Client: My target is peptide deformylase 1 from Pseudomonas syringae pv. tomato: MAILNILEFPDSRLRTLAKPVAMVDDGIRQLVDDMFETMYEAPGIGLAATQVNVHKRVVVMDLSEDRSAPMVFINPEIEKLTDEMDQYQEGCLSVPGFYENVDRPQKVRVKALDRDGKPYELVAEGLLAICIQHECDHLNGKLFVDYLSNLKRDRIKKKLEKQHKLNA

My starting design is a 79-residue minibinder: GKRMKKMRFVLVIDTEKEFKDFMKALKRFVKKHSEGKLKKAVQKEPDHYMVHVEWLIDEKNTKAFEEIREIMHPFNQPF

Computed backbone of the complex, before any changes:
Amino acid sequence: MAILNILEFPDSRLRTLAKPVAMVDDGIRQLVDDMFETMYEAPGIGLAATQVNVHKRVVVMDLSEDRSAPMVFINPEIEKLTDEMDQYQEGCLSVPGFYENVDRPQKVRVKALDRDGKPYELVAEGLLAICIQHECDHLNGKLFVDYLSNLKRDRIKKKLEKQHKLNA
Amino acid sequence: GKRMKKMRFVLVIDTEKEFKDFMKALKRFVKKHSEGKLKKAVQKEPDHYMVHVEWLIDEKNTKAFEEIREIMHPFNQPF
């Protein structure tokens, strides 16, 4: 397993539309394992392949308190089940150091393939619902900062650009 | 009508000292902003604490939002 490099906003590669996985093979399972290692080391509770510059529709998550409940979403499809919104202070490994309120539907249906390529479906609520929508946005080149005012988003962009120059 | 804002946080706190300092800061915040409602759930693990916080308050109290973000910031978990 390897630690992958996580792209940071405003890197344009974060805006790439991810392509469906045609077959869940050992290469995809290796990617999944590398993404979990990367997510746990960072640390975070979710990671999309776009964030590690792999443009395939692969998401990993673990919302457990002891890192014991890994979840894999390959080719995820989301259906909104309610107009009711919920808010979390969202952060992102690709937007380090910034947390902002984002409104998202509080309940969604998710259809995906598991690590073995088997289809499955679940109804997500609470943190799971928010987190899976956040990760699926990455696969479409969308970041949580896109939900913020232009002023707030531009401030975050400028601070990260300055930080990147100081760290280069 | 009155529009309430709910904020939810998922935190990991690595040390007993940090946890105690966090809980003290949170208690002061709740006392200062008694018009809000806070729910928390704490799971103690051998080497860290997992803390889920839900805070409900009038959406116009922007100062309280900034203060609670500062308390949570060191321990927030990225999605």

What is the site like?

Consultant: It is mostly loops. The target offers hydrophobic side chains at Ile45, Leu93, Leu127 and Ile130, backbone hydrogen-bond partners from Gln87 to Gly91, and acidic groups at Glu65, Asp66 and Asp86. All structures and outcomes here are computed rather than measured, so real binding may differ.

Client: Say whether changing the binder's Met7 to Glu, Arg8 to Lys and Ala64 to Ser raises binding.

Consultant: It doesn't; predicted binding stays equally poor. With or without these substitutions in strand 1 and helix 2, the binder has no reliable placement on the target. The start remains the parent sequence, the one each mutant builds on.

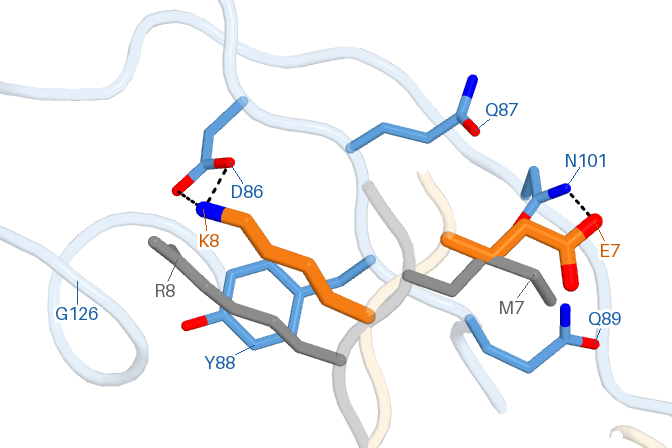
Arg8 to Lys and Met7 to Glu near target Asp86, Tyr88 and Asn101, with old side chains gray, new ones orange and target residues blue. The close-ups each come from a single predicted structure, whose polar contacts are dashed; a bond that most other predictions lack is treated as absent in the text.

Client: Is the mutant with His48 to Tyr and Gln77 to Ile a weaker or stronger partner?

Consultant: Apparently neither; the prediction is just as poor. These substitutions, in strand 3 and the terminal loop, leave the docking unresolved, and neither is kept.

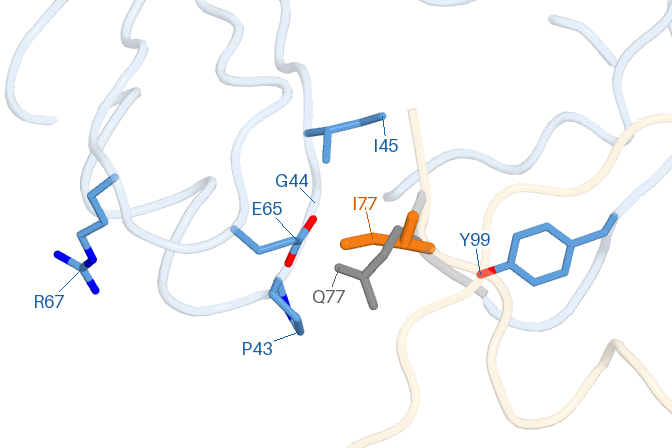
Gln77 to Ile near target Pro43, Gly44 and Ile45.

Client: I'm tempted to drop Gln43 to Val with Pro78 to Lys. Would I miss a better binder?

Consultant: No, it is expected to bind equally poorly. Changing strand 2 and the terminal loop this way still gives no trustworthy contacts to interpret.

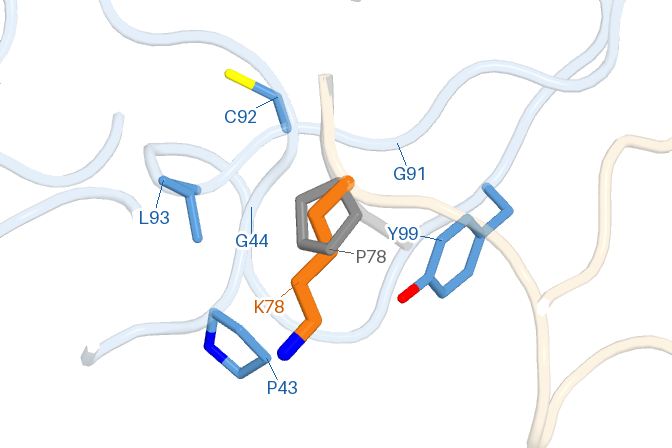
Pro78 to Lys near target Cys92, Leu93 and Tyr99.

Client: Tell me whether Val12 to Gln, Met50 to Phe and Gln77 to Ile leave binding better or worse.

Consultant: Far better, by prediction, and this becomes the parent sequence. The binder now has a defined position: Ile77 rests against target Gly44 and Ile45, Phe50 in strand 3 meets target Glu65, and Gln12 in strand 1 grazes target Pro43 and Arg67. Isoleucine plausibly suits its nonpolar neighbour, but it brings no rescue alongside Tyr48, and no substitution here can take sole credit.

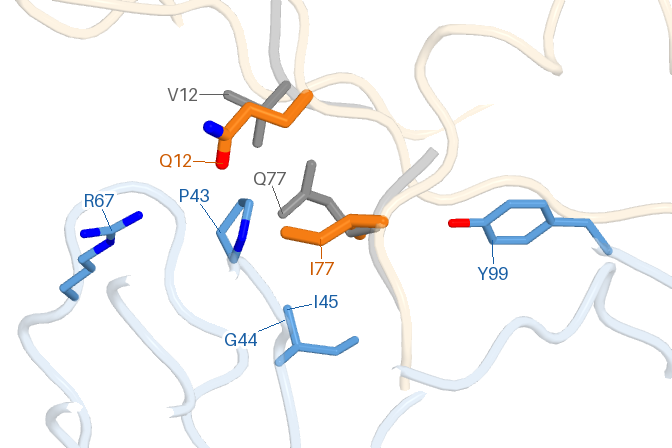
Gln77 to Ile and Val12 to Gln near target Pro43, Gly44, Ile45 and Arg67.

Client: Do Gln43 to Asn, Phe50 to Gly and Arg69 to Lys improve complementarity?

Consultant: No, modelled binding is about unchanged, so the parent sequence stays. Gly50 loses most contact with target Glu65. In helix 2, Lys69 gives up arginine's hydrogen bonds and its salt bridge to target Glu100. New hydrogen bonds from binder Arg8 and His52 may compensate.

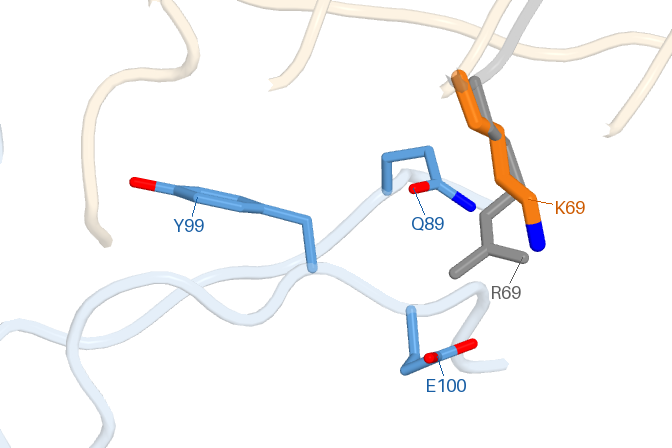
Arg69 to Lys near target Gln89, Tyr99 and Glu100.

Client: Say whether Arg8 to Gln, Gln43 to Lys and Pro78 to Val raise binding.

Consultant: They don't; they lower predicted binding. Lys43 gains a salt bridge to target Glu65, but neutral Gln8 trades the bridge to target Asp86 for hydrogen bonds, and binder Arg69 nears the like charge of target Lys152. Binder Lys6 picks up the lost bridge, so the contacts offer no clean explanation.

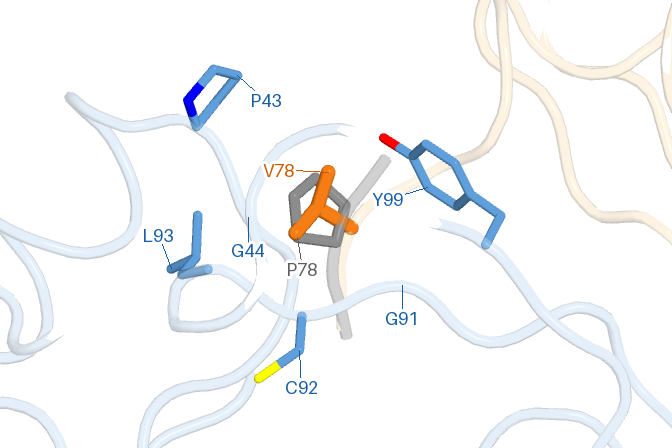
Pro78 to Val near target Cys92, Leu93 and Tyr99.

Client: Is the mutant with only His48 to Tyr a weaker or stronger partner?

Consultant: Far weaker, the prediction suggests. His48 hydrogen-bonds to the backbone of target Glu65; with tyrosine, the binder can no longer be placed reliably. The larger ring may be hard to accommodate in this parent sequence.

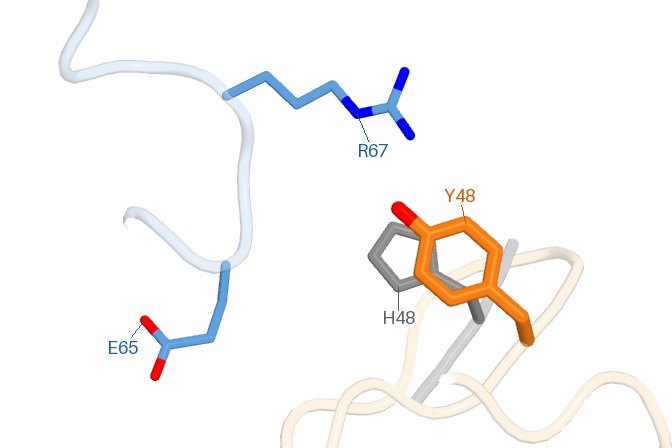
His48 to Tyr near target Glu65 and Arg67.

Client: I'm tempted to drop Met7 to Asp. Would I miss a better binder?

Consultant: Yes, keep it; it is predicted to bind far better and becomes the parent sequence. Met7 lies against target Gln89, whereas Asp7 hydrogen-bonds to target Asn101. A short carboxylate probably suits that amide. Binder His73 also gains a hydrogen bond to target Gln89, while binder Arg69 loses its polar links.

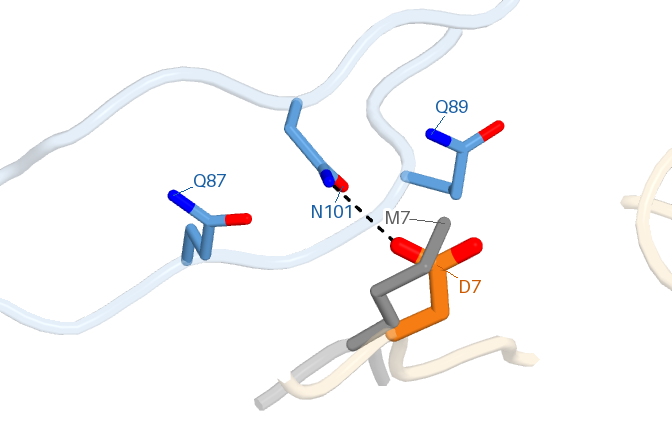
Met7 to Asp near target Gln87, Gln89 and Asn101.

Client: Tell me whether Arg8 to Lys with Asn76 to Gln leaves binding better or worse.

Consultant: Far worse in the prediction, with no dependable docking. In the parent sequence, Arg8 forms a salt bridge with target Asp86 and lies against target Tyr88, while loop residue Asn76 meets target Tyr99. Both substitutions preserve the general chemistry, so shape or reach may matter at either position.

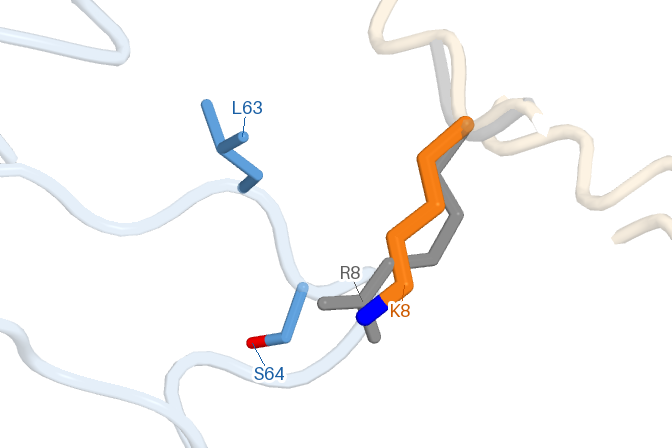
Arg8 to Lys, with the old binder laid onto the new pose, near target Leu63 and Ser64.

Client: Do Gln12 to Trp and Glu45 to Asn improve complementarity?

Consultant: No, computed binding is about the same, and neither is kept. Trp12 makes fuller contact with target Pro43 and reaches target Arg67. In strand 2, Asn45 removes a negative charge beside target Glu65 and Asp66 and hydrogen-bonds to the former's backbone. The contacts don't explain why these apparent gains bring no benefit.

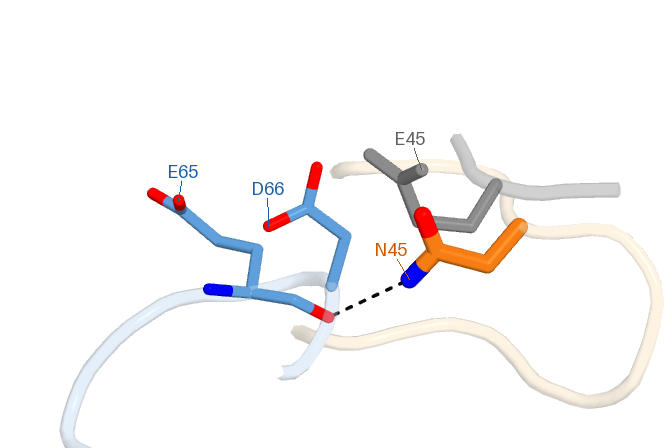
Glu45 to Asn near target Glu65 and Asp66.

Client: Say whether Phe9 to Gln with Phe50 to Tyr raises binding.

Consultant: It doesn't; predicted binding falls sharply and the placement becomes uncertain. The original rings sit against target Gln89 and Glu65, respectively. Both substitutions add polarity, which might disturb that packing or the binder's own fold.

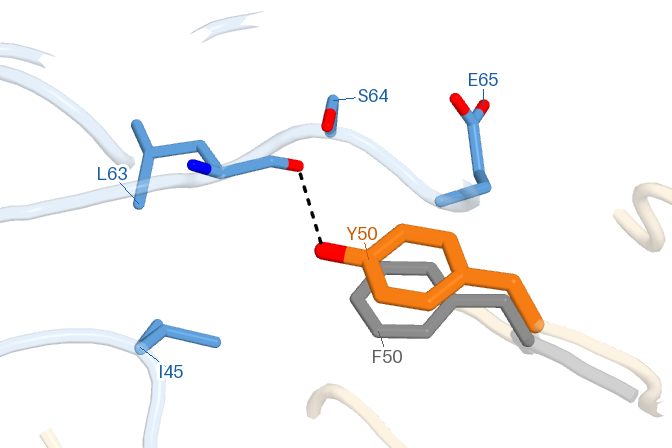
Phe50 to Tyr near target Ile45, Leu63, Ser64 and Glu65.

Client: Is the mutant with Asn76 to Gln, Ile77 to Leu and Pro78 to Lys a weaker or stronger partner?

Consultant: Weaker, as modelled. Gln76 and Lys78 add hydrogen bonds to target Gln89 and Tyr99, yet Leu77 loses touch with target Gly44, and binder His73 loses its bond to target Gln89. Proline's rigidity and isoleucine's shape may be worth more than the added bonds.

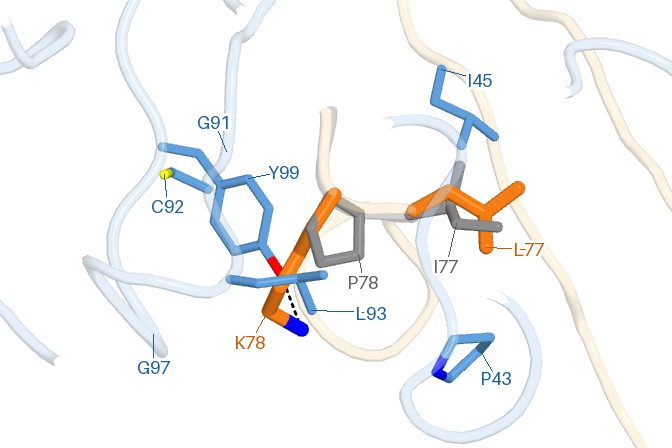
Pro78 to Lys and Ile77 to Leu near target Pro43, Ile45, Leu93 and Tyr99.

Client: I'm tempted to drop Gln43 to Ala with His48 to Tyr. Would I miss a better binder?

Consultant: Yes, keep it; predicted binding improves, making this the parent sequence. Ala43 still touches target Glu65, and Tyr48 keeps the hydrogen bond to that residue's backbone while adding contact with target Arg67. Tyrosine alone is very harmful in the earlier parent sequence, so context seems to matter: the smaller Ala43, or Asp7 elsewhere, may let it fit.

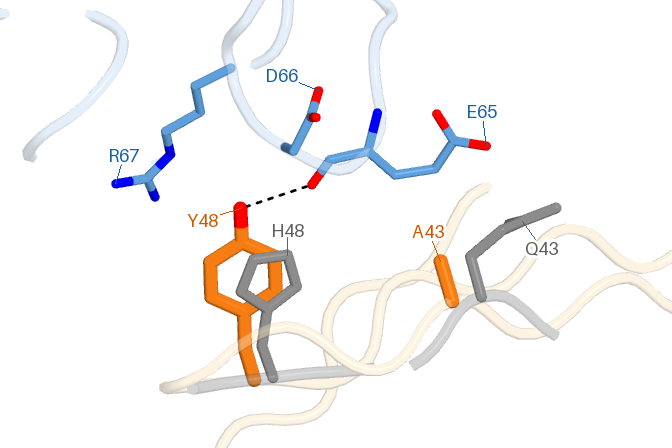
His48 to Tyr and Gln43 to Ala near target Glu65, Asp66 and Arg67.

Client: Tell me whether Arg8 to Trp, Tyr48 to Asn and Pro78 to Phe leave binding better or worse.

Consultant: Far worse by prediction, with no convincing bound arrangement. The mutant removes the charge that pairs with target Asp86, the ring against target Arg67, and the proline against target Cys92 and Leu93. Any of these losses, or the added bulk, could be responsible.

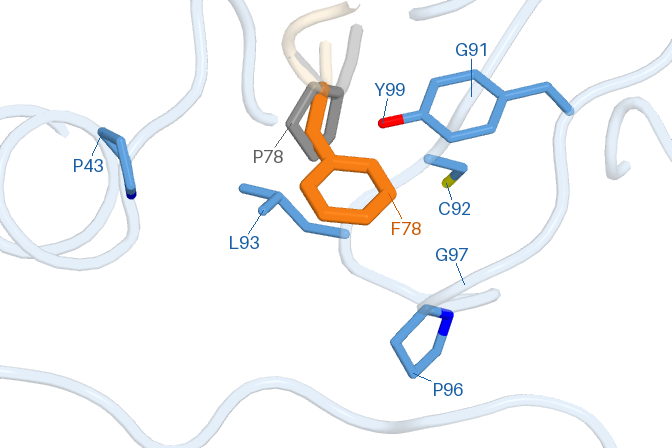
Pro78 to Phe near target Cys92, Leu93 and Tyr99.

Client: Do His52 to Phe, Pro78 to Leu and Phe79 to Tyr improve complementarity?

Consultant: No, modelled binding worsens greatly. Phe52 in strand 3 and Leu78 gain contacts, but the binder shifts, breaking the links from Asp7 to target Asn101 and from Arg8 to target Asp86. Tyr79 also loses phenylalanine's contacts with target Tyr88 and Ile130. Its hydroxyl may suit that largely hydrophobic pocket poorly, though its effect isn't isolated.

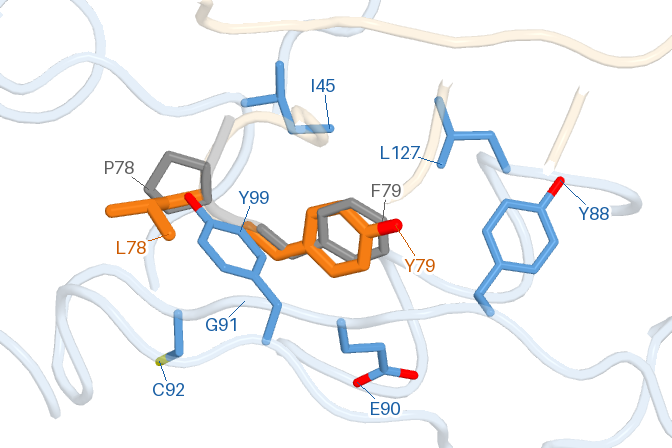
Phe79 to Tyr and Pro78 to Leu near target Ile45, Tyr88, Gly91 and Leu127.

Client: Say whether Asp7 to Tyr, Asn76 to Ile and Pro78 to Ile raise binding.

Consultant: They don't; expected binding drops steeply, and the binder has no settled position. Tyr7 removes the carboxylate that bonds to target Asn101, while the branched isoleucines may distort the loop beside target Leu93 and Tyr99.

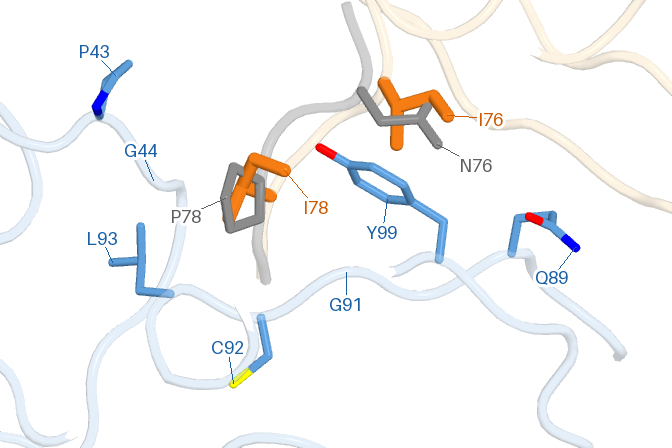
Pro78 to Ile and Asn76 to Ile near target Gln89, Cys92, Leu93 and Tyr99.

Client: Is the Ala41 to Arg mutant a weaker or stronger partner?

Consultant: Apparently neither, in the prediction, so it isn't kept. Ala41 in strand 2 makes no consistent contact, whereas arginine forms a salt bridge with target Glu65. The cost of ordering and desolvating a long side chain may cancel that gain.

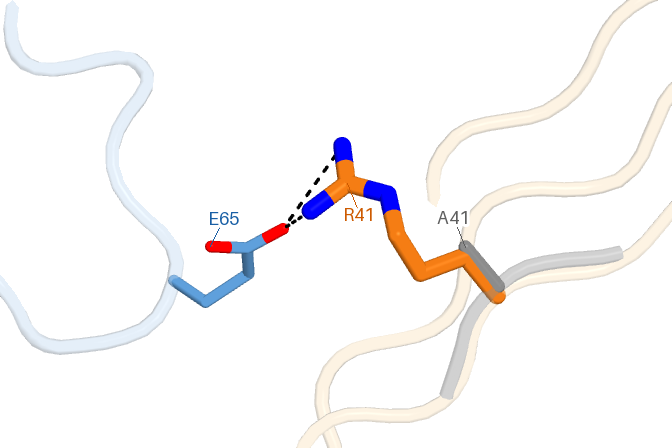
Ala41 to Arg near target Glu65.

Client: I'm tempted to drop Glu45 to Met. Would I miss a better binder?

Consultant: No, it is predicted to bind about the same. Methionine keeps the contacts with target Glu65 and Asp66 without the like charge. As with Asn45, relieving that repulsion seems to matter little.

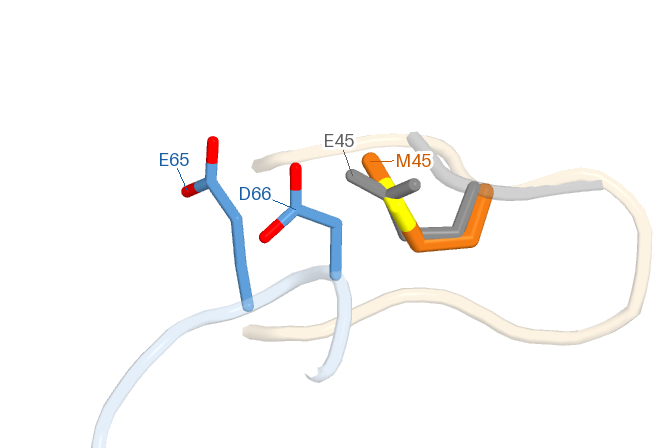
Glu45 to Met near target Glu65 and Asp66.

Client: Which design is best overall?

Consultant: The one carrying Met7 to Asp, Val12 to Gln, Gln43 to Ala, His48 to Tyr, Met50 to Phe and Gln77 to Ile. It has a confidently modelled interface and far better predicted binding than the start: GKRMKKDRFVLQIDTEKEFKDFMKALKRFVKKHSEGKLKKAVAKEPDYYFVHVEWLIDEKNTKAFEEIREIMHPFNIPF

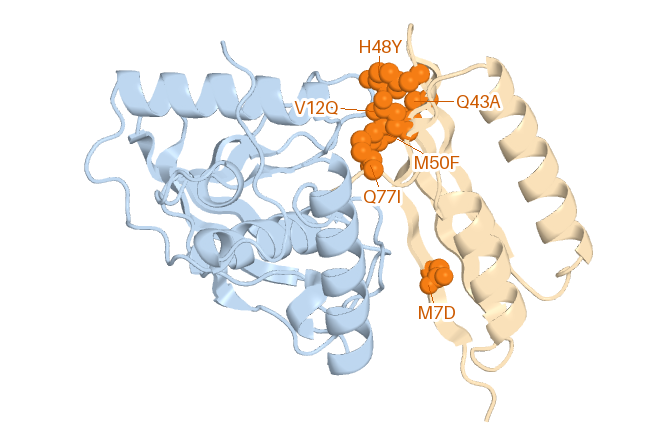
The whole final complex, with the target pale blue, the binder pale orange and side chains that differ from the start as orange spheres.

Client: What does this target want from a binder?

Consultant: The predictions favor a hydrophobic binder tail: Ile77 against target Pro43 through Ile45, Pro78 against target Cys92 and Leu93, and Phe79 in the pocket lined by target Ile45, Tyr88, Leu127 and Ile130. Backbone hydrogen bonds tie this tail to target Ile45 and Gly91, and binder Asn76 to target Tyr99.

In strand 1, they favor a short hydrogen-bond acceptor, Asp7, for target Asn101, the clearest single gain, and positively charged Arg8 for target Asp86. Near target Glu65 and Arg67, aromatic Tyr48 is favored only in the company of Ala43 and Asp7. Binder positions 12, 41 and 45 appear tolerant, and even Phe50 is dispensable in one combination.

They disfavor mutants that replace Arg8, Asn76 or Pro78, or add polarity at Phe9 or Phe79, although that evidence all comes from combined substitutions. An extra salt bridge to target Glu65 is not, by itself, expected to help.